Q: A phenylalanine sits on a helix of this target, an ACB domain-containing protein from Flavobacteriaceae, among aliphatic and amide side chains. A 93-residue minibinder is the starting point. What are the structures and outcomes based on?

Target: MTDLDKRFNKAFEIASAMTDVLPPDIMLRFYAFYTIGKSETNIHIPSGESPVRNGFKLNALFQYNHLSTDEAKEKYIEIVEKYTNQKID

Starting binder: SPPDRKLVEKIIEIVKDKDPKLVEKYKELLREVVKSPKLVDAMIDVIVEMFAKKNGIPEEDAKVASELRRQYAKTLSDDELVDFLYNMIQRFL

This is the structural model for those sequences.
């Protein structure tokens, strides 16, 4: 497991413990960066949610379609650091 | 329209080939597409539909994403839009 992977996993733990309500556009960035960063072969869209909510999620994935997996991990770490005021080493 | 759809499907299949020697030719094709808002909308719809079918994503979710992508595309310059369409095809198809 690389240092980047360890930091990415820690960022997920921190984000999962967040209690703050963030604007929807920020939450979609959390979703997109995490989804791209954890996916090695497949992109998963949760079934059973409304078409509007799933459509916004799919749209966010397309918006960040230029990111590699590692770039998405770095972006995820950065956005978690920003919105939790933590440094992830 | 059905003729617009068939045209953009042919262009997508050409660009999908991913031959690095042909990148400039792919972008030239896409430059012609971006001159027509109808062709851009059709191409976005087809790309999103193809991705959704490939990944088992429900049609209704794909339609919402297509609408949002079409609205975003209207904010782009022609050059940005060429890169946008190129990356959608290369990355997801």
């Amino acid at each position: 497991m690389t240092d980047l992977d360890k930091r990415f996993n820690k960022a997920f733990e921190i984000a999962s413990a967040m209690t703050d309500v963030l604007p929807p556009d920020i939450m979609l960035r959390f979703y997109a960066f995490y989804t791209i960063g954890k996916s090695e072969t497949n992109i998963h869209i949760p079934s059973g949610e409304s078409p509007v909510r799933n459509g916004f999620k799919l749209n966010a994935l397309f918006q960040y379609n230029h990111l590699s997996t590692d770039e998405a991990k770095e972006k995820y770490i950065e956005i978690v650091e920003k919105y939790t005021n933590q440094k992830i080493d | 329209s059905p003729p617009d759809r068939k045209l953009v499907e042919k262009i997508i299949e050409i660009v999908k080939d991913k031959d690095p020697k042909l990148v400039e030719k792919y972008k030239e094709l896409l430059r012609e597409v971006v001159k027509s808002p109808k062709l851009v909308d059709a191409m976005i719809d087809v790309i999103v539909e193809m991705f959704a079918k490939k990944n088992g994503i429900p049609e209704e979710d794909a339609k919402v994403a297509s609408e949002l992508r079409r609205q975003y595309a209207k904010t782009l310059s022609d050059d940005e839009l060429v890169d946008f369409l190129y990356n959608m095809i290369q990355r997801f198809l």

A: All are computed predictions, with nothing measured at the bench. The starting binder has no reliably placed pose, so its residues have no known partners on the target.

Q: If the binder carried F51K+R91Y, in its third and fifth helices, would binding get stronger?

A: No, it is predicted to weaken. The variant also lacks a reliable pose, so contacts cannot explain why.

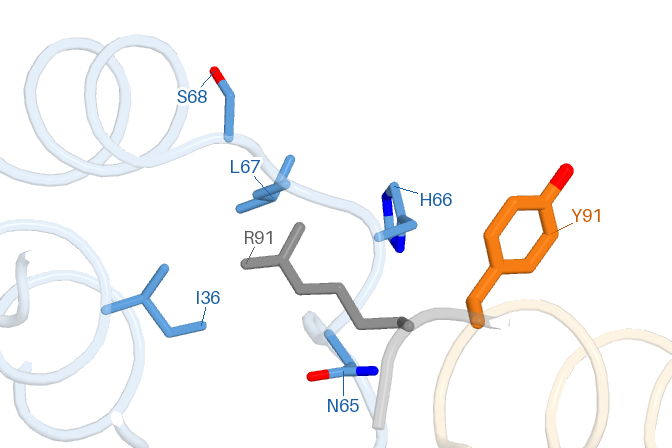
Binder replacement R91Y near target N65, H66 and L67, with the old side chain gray, the new one orange and target residues blue. In every panel, a dashed line is a polar contact in that particular model; some don't hold up in repeat predictions, and the text doesn't count them.

Q: Is binding impaired by R91K alone?

A: No, it is predicted to be preserved. Lysine keeps the positive charge, but the pose remains uncertain and the starting design stays.

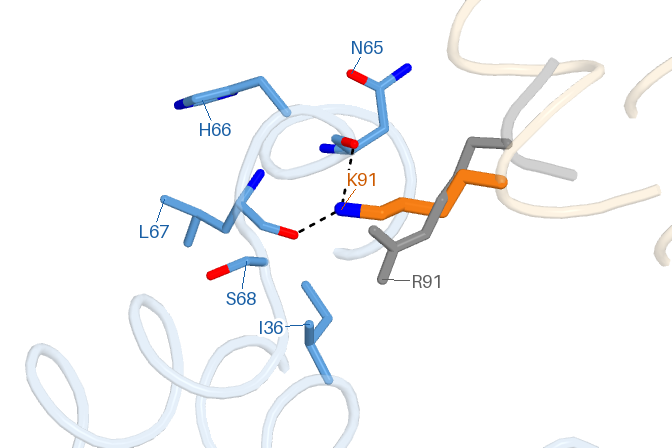
Binder replacement R91K near target N65, H66 and L67.

Q: Estimate whether D61K+V64F, in the binder's fourth helix, improves, impairs or maintains binding.

A: It likely impairs it. One replacement reverses a charge and the other adds bulk, but without a trustworthy pose neither can be blamed.

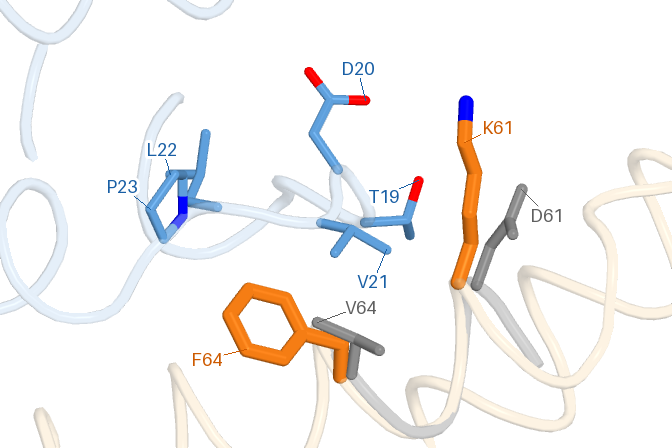
Binder D61K+V64F near target T19 to P23, with the old binder laid onto the new pose.

Q: Can you tell me whether L68Q+R91K, in the fourth and fifth helices, damages the interface?

A: Yes, predicted binding suffers. R91K alone is neutral, which casts suspicion on the polar glutamine, though no dependable contacts confirm this.

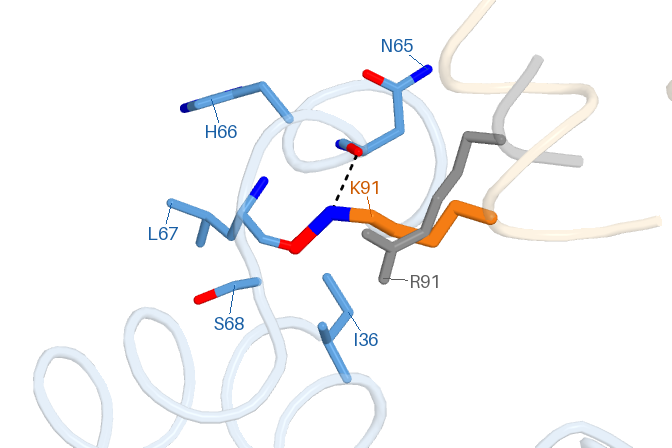
Binder replacement R91K near target N65, H66 and L67.

Q: Briefly: F51H+F92L, exchanging phenylalanines in the third and fifth helices, and binding?

A: It greatly improves predicted binding, and this variant becomes the best design so far. A well-defined pose appears, with binder H51 and L92 both against the target's phenylalanine, F62. Smaller side chains may fit around that ring more easily, but the credit belongs to the pair.

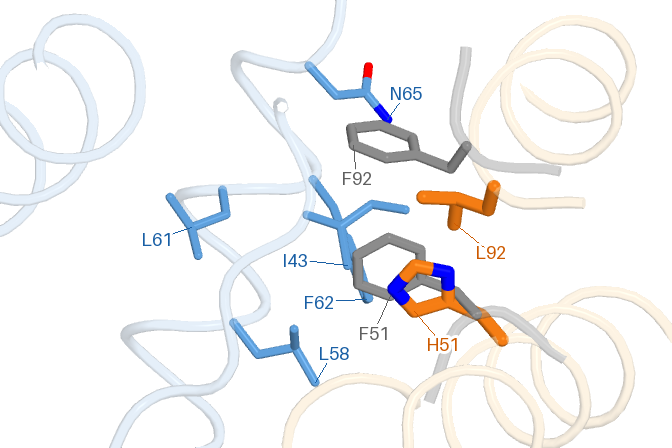
Binder F51H+F92L with target I43, L58, L61, F62 and N65.

Q: In that pose, binder E60 rests against target P51, and binder V64 against target V52 and G55. Comment on whether E60F+V64I favours or disfavours binding.

A: It strongly disfavours predicted binding, and the pose becomes unreliable. Both replacements add hydrophobic bulk, possibly more than this end of the target helix can accommodate.

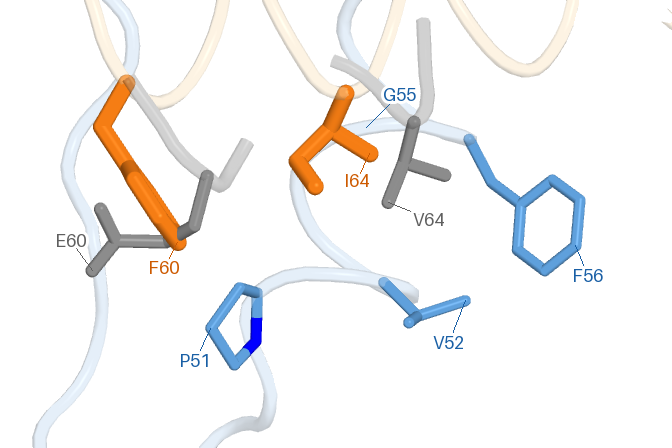
Binder E60F+V64I with target P51, V52, G55 and F56.

Q: If the binder carried only V64I, over those same target residues V52 and G55, would binding get stronger?

A: No, it is predicted to weaken sharply, again with no settled pose. Glycine lets a neighbouring helix approach closely, so even one extra carbon may crowd the fit. This replacement suffices for a large loss, leaving the effect of E60F unknown.

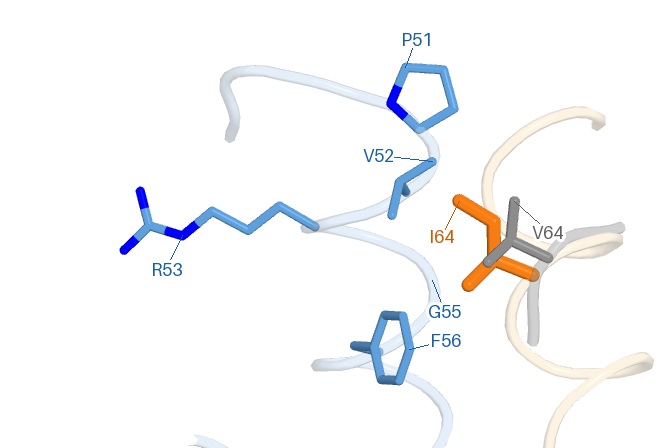
Binder V64I near target V52, G55 and F56, with the variant laid onto the earlier pose.

Q: Binder D61 touches target N54 and hydrogen-bonds to it. Is binding impaired by D61A?

A: Yes, severely in the prediction, and the binder's placement becomes uncertain. Alanine's side chain cannot hydrogen-bond, which suggests that this position needs a polar group.

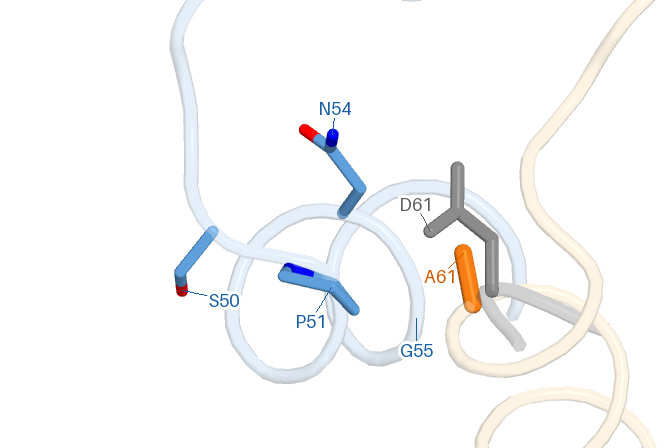
Binder D61A with target S50, P51, N54 and G55.

Q: Binder E60 lies on target P51, while binder R69 hydrogen-bonds to target N59 and Q63 and leans on F62. Estimate whether E60D+R69K improves, impairs or maintains binding.

A: It likely impairs it heavily, leaving no defined pose. Both charges are kept, so charge alone seems insufficient. Aspartate's shorter reach or lysine's different hydrogen-bonding geometry could be responsible.

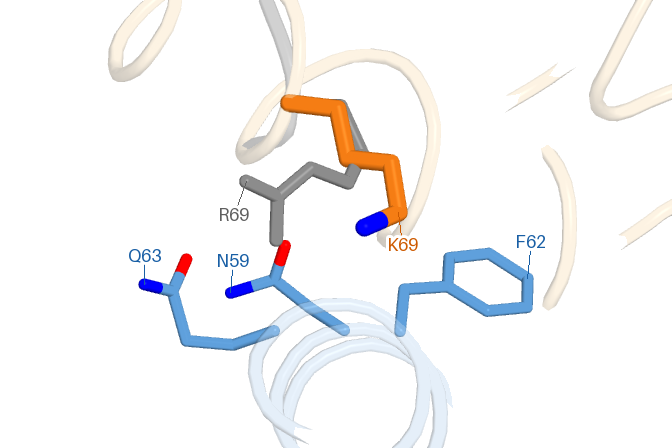
Binder R69K near target N59, F62 and Q63, with the variant laid onto the earlier pose.

Q: Binder A65 nestles against target G55 and L58. Can you tell me whether A65L+R69N, which also replaces that arginine beside target N59 and Q63, damages the interface?

A: Yes, predicted binding suffers badly and the pose is no longer credible. Leucine may wedge the helices apart where alanine lets them meet, although the asparagine could also contribute.

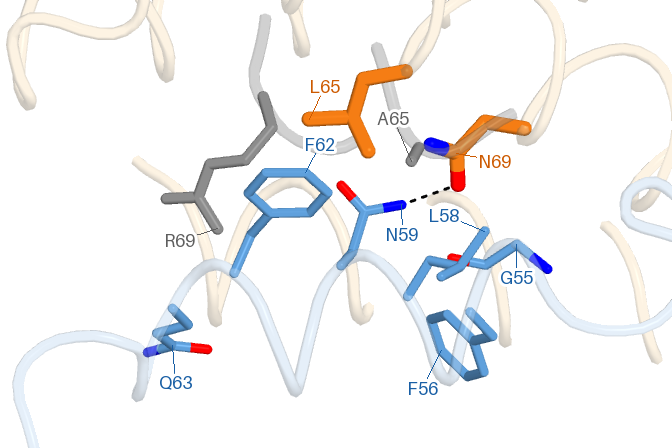
Binder A65L+R69N with target G55, L58, N59, F62 and Q63.

Q: Binder N55, in the third helix, only grazes the target's loop residues I43 and I45. Briefly: N55V and binding?

A: It greatly impairs predicted binding, and no clear pose remains. Such faint contacts do not explain the loss. Valine's branched side chain may sit poorly at this point in the binder's helix.

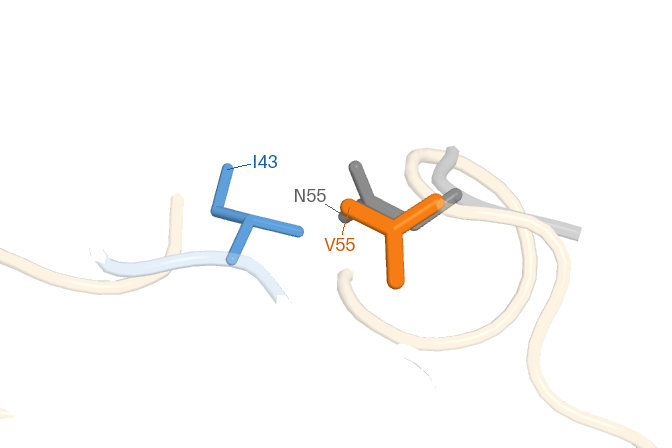
Binder N55V near target I43, with the variant laid onto the earlier pose.

Q: Binder K27, in the second helix, has no lasting target contact, while binder L68 lies against target F56 and N59. Comment on whether K27R+L68M favours or disfavours binding.

A: It strongly disfavours predicted binding and unsettles the pose. Position 68 is the likelier cause, since flexible methionine may fill the space less snugly than leucine, but the replacements are not separated.

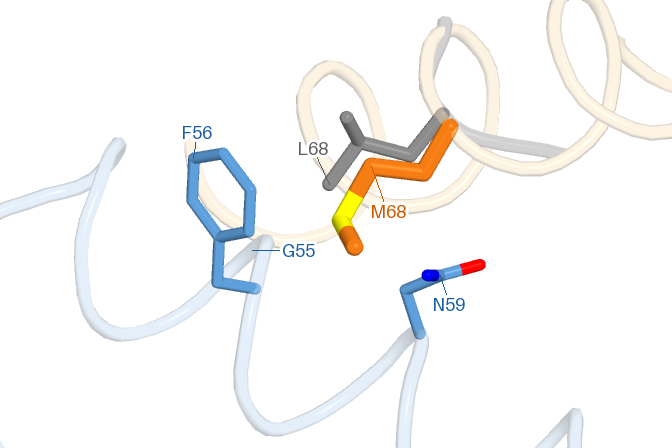
Binder L68M near target G55, F56 and N59, with the variant laid onto the earlier pose.

Q: If the binder carried D61Y, replacing the aspartate bonded to target N54, would binding get stronger?

A: No, the prediction is much weaker, without a reliable pose. Tyrosine can hydrogen-bond, but its large ring probably holds the hydroxyl too far out. Size appears to matter alongside polarity.

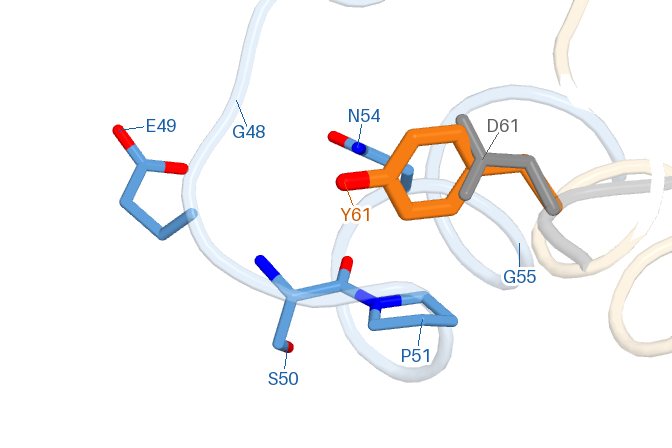
Binder D61Y near target S50, P51 and N54, with the variant laid onto the earlier pose.

Q: Binder H51 sits against target F62. Is binding impaired by H51R?

A: Yes, a large loss is predicted, and the pose becomes doubtful. A long, charged side chain may be a poor substitute for a compact ring beside this hydrophobic surface.

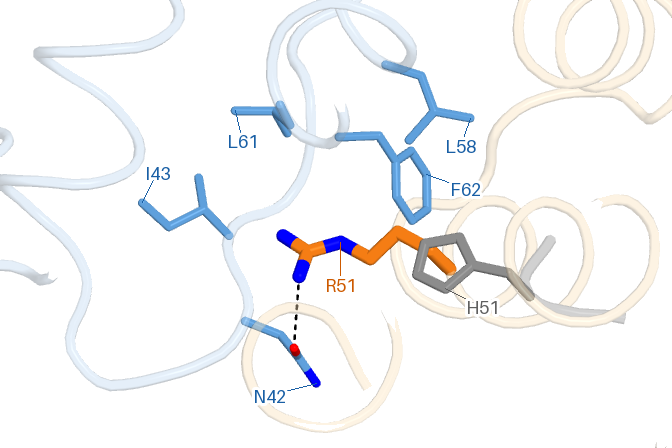
Binder H51R with target I43, L58, L61 and F62.

Q: Binder V64 still covers target V52 and G55. Estimate whether V64S improves, impairs or maintains binding.

A: It likely impairs it greatly, with no firm placement. Serine probably gives up hydrophobic contact. Since the larger isoleucine also fares badly, the space seems closely matched to valine.

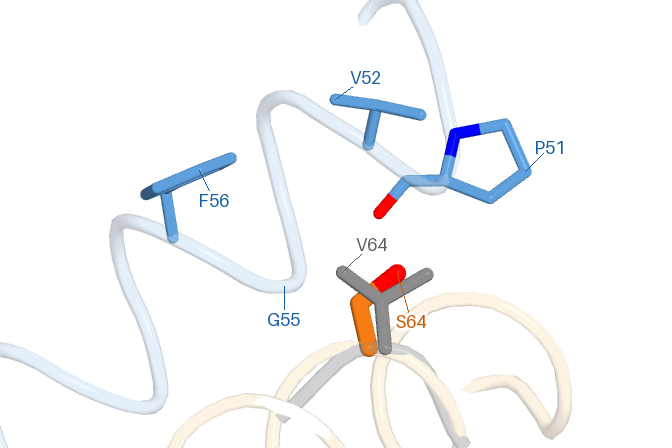
Binder V64S near target V52, G55 and F56, with the variant laid onto the earlier pose.

Q: Can you tell me whether D61S, again replacing the partner of target N54, damages the interface?

A: No, it likely benefits binding, and this variant is now the best design so far. Binder S61 still touches target N54 but hydrogen-bonds to the backbone of target P51. Binder N55 settles onto target I45 and binder V64 reaches target F56, while binder A65 loses touch with target G55. Serine seems to supply both the polar group that alanine lacks and the compactness that tyrosine lacks.

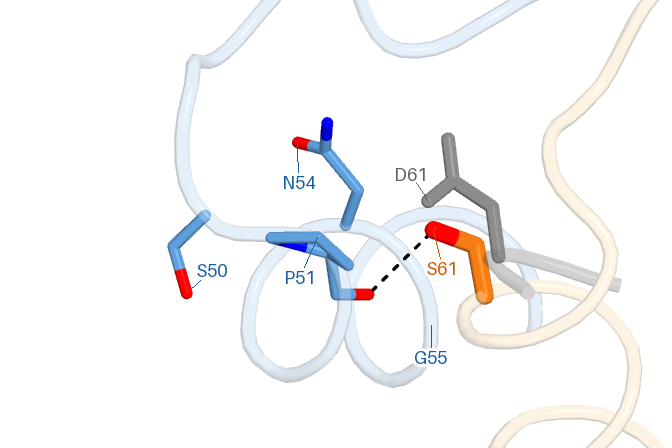
Binder D61S with target S50, P51, N54 and G55.

Q: Binder R69 bonds to target N59 and Q63 and brushes F62. Briefly: R69T and binding?

A: It improves predicted binding, so it joins D61S in the best design so far. Binder T69 keeps only the hydrogen bond to target N59. Elsewhere, binder A65 regains target G55, binder M88 meets target F62, and the backbone of binder N87 hydrogen-bonds to target N65. The shorter side chain may let the helices settle closer. Arginine is evidently dispensable, so the earlier losses involving position 69 may reflect the particular substitutes or their accompanying replacements.

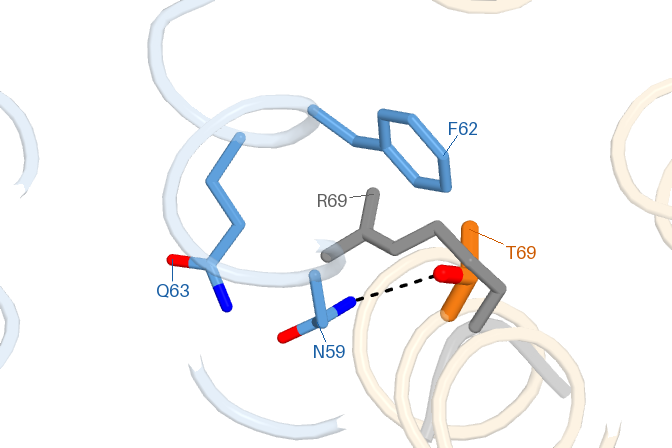
Binder R69T with target N59, F62 and Q63.

Q: Binder Y72, further along the fourth helix, lies against target Q63. Comment on whether Y72S favours or disfavours binding.

A: It strongly disfavours predicted binding, even though binder S72 gains a hydrogen bond to target Q63. Binder S61 loses its bond to target P51, and binder V64 leaves target F56. The broad ring may steady the whole helix in a way that a small polar contact cannot.

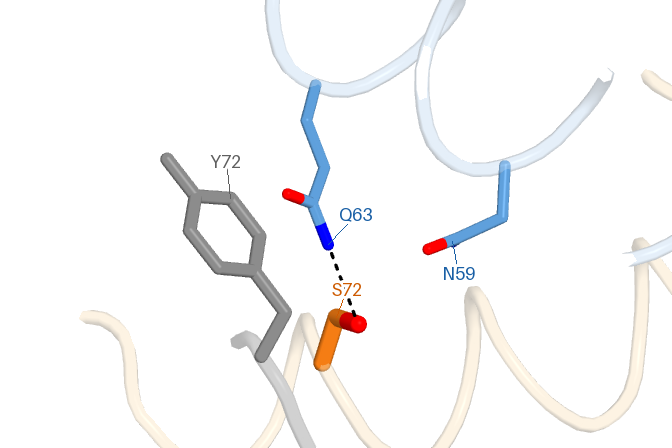
Binder Y72S with target N59 and Q63.

Q: Binder F84, in the fifth helix, presses on target F62. If the binder carried F84T, would binding get stronger?

A: No, it is predicted to weaken greatly. Binder T84 merely skims target N65. Binder T69 now touches target F62 and binder N55 shifts from target I45 to N42, while binder V64 loses target F56. These rearrangements apparently cannot make up for the missing aromatic contact.

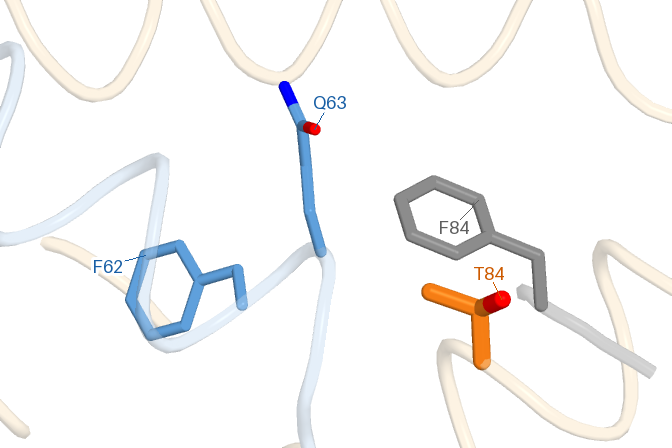
Binder F84T with target F62 and Q63.

Q: Which design is best overall?

A: The one carrying F51H+D61S+R69T+F92L. Its predicted binding is far better than that of the start, and its modelled interface is well defined.

Final binder: SPPDRKLVEKIIEIVKDKDPKLVEKYKELLREVVKSPKLVDAMIDVIVEMHAKKNGIPEESAKVASELTRQYAKTLSDDELVDFLYNMIQRLL

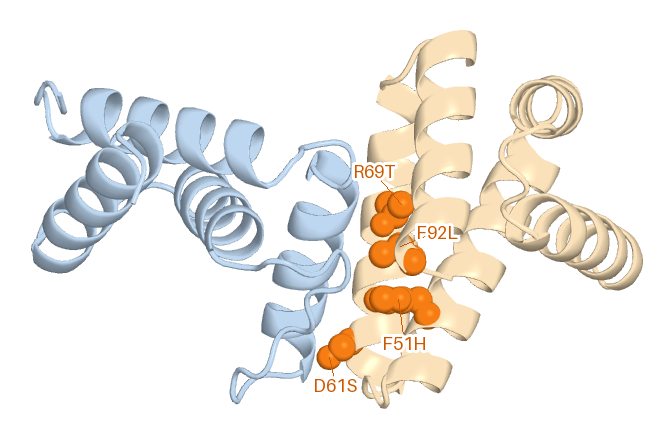
The whole final complex, with the target pale blue, the binder pale orange and side chains that differ from the start as orange spheres.

Q: What does this target want from a binder?

A: The predictions favour surrounding target F62 with hydrophobic side chains and rings: binder V48, H51, F84, M88 and L92. A large ring seems valuable at binder position 84, whereas the smaller histidine and leucine are favoured as a pair at 51 and 92.

Along the target helix, they favour a close fit from the binder's fourth helix. That means valine at 64 over target V52, G55 and F56, alanine at 65 against target G55 and L58, leucine at 68 on target F56 and N59, and tyrosine at 72 on target Q63. The evidence for positions 65 and 68 comes only from paired replacements. Short hydroxyl side chains suit the polar sites, with binder S61 bonding to the backbone of target P51 and binder T69 to target N59.

At the edges, binder E60 covers target P51, binder N55 and I57 meet target I45, and binder R91 bonds to the backbone of target N65 and L67. The predictions argue against extra bulk at binder 61 or 64, removing the polar group at 61, arginine at 51, valine at 55, and small polar side chains at 64, 72 or 84.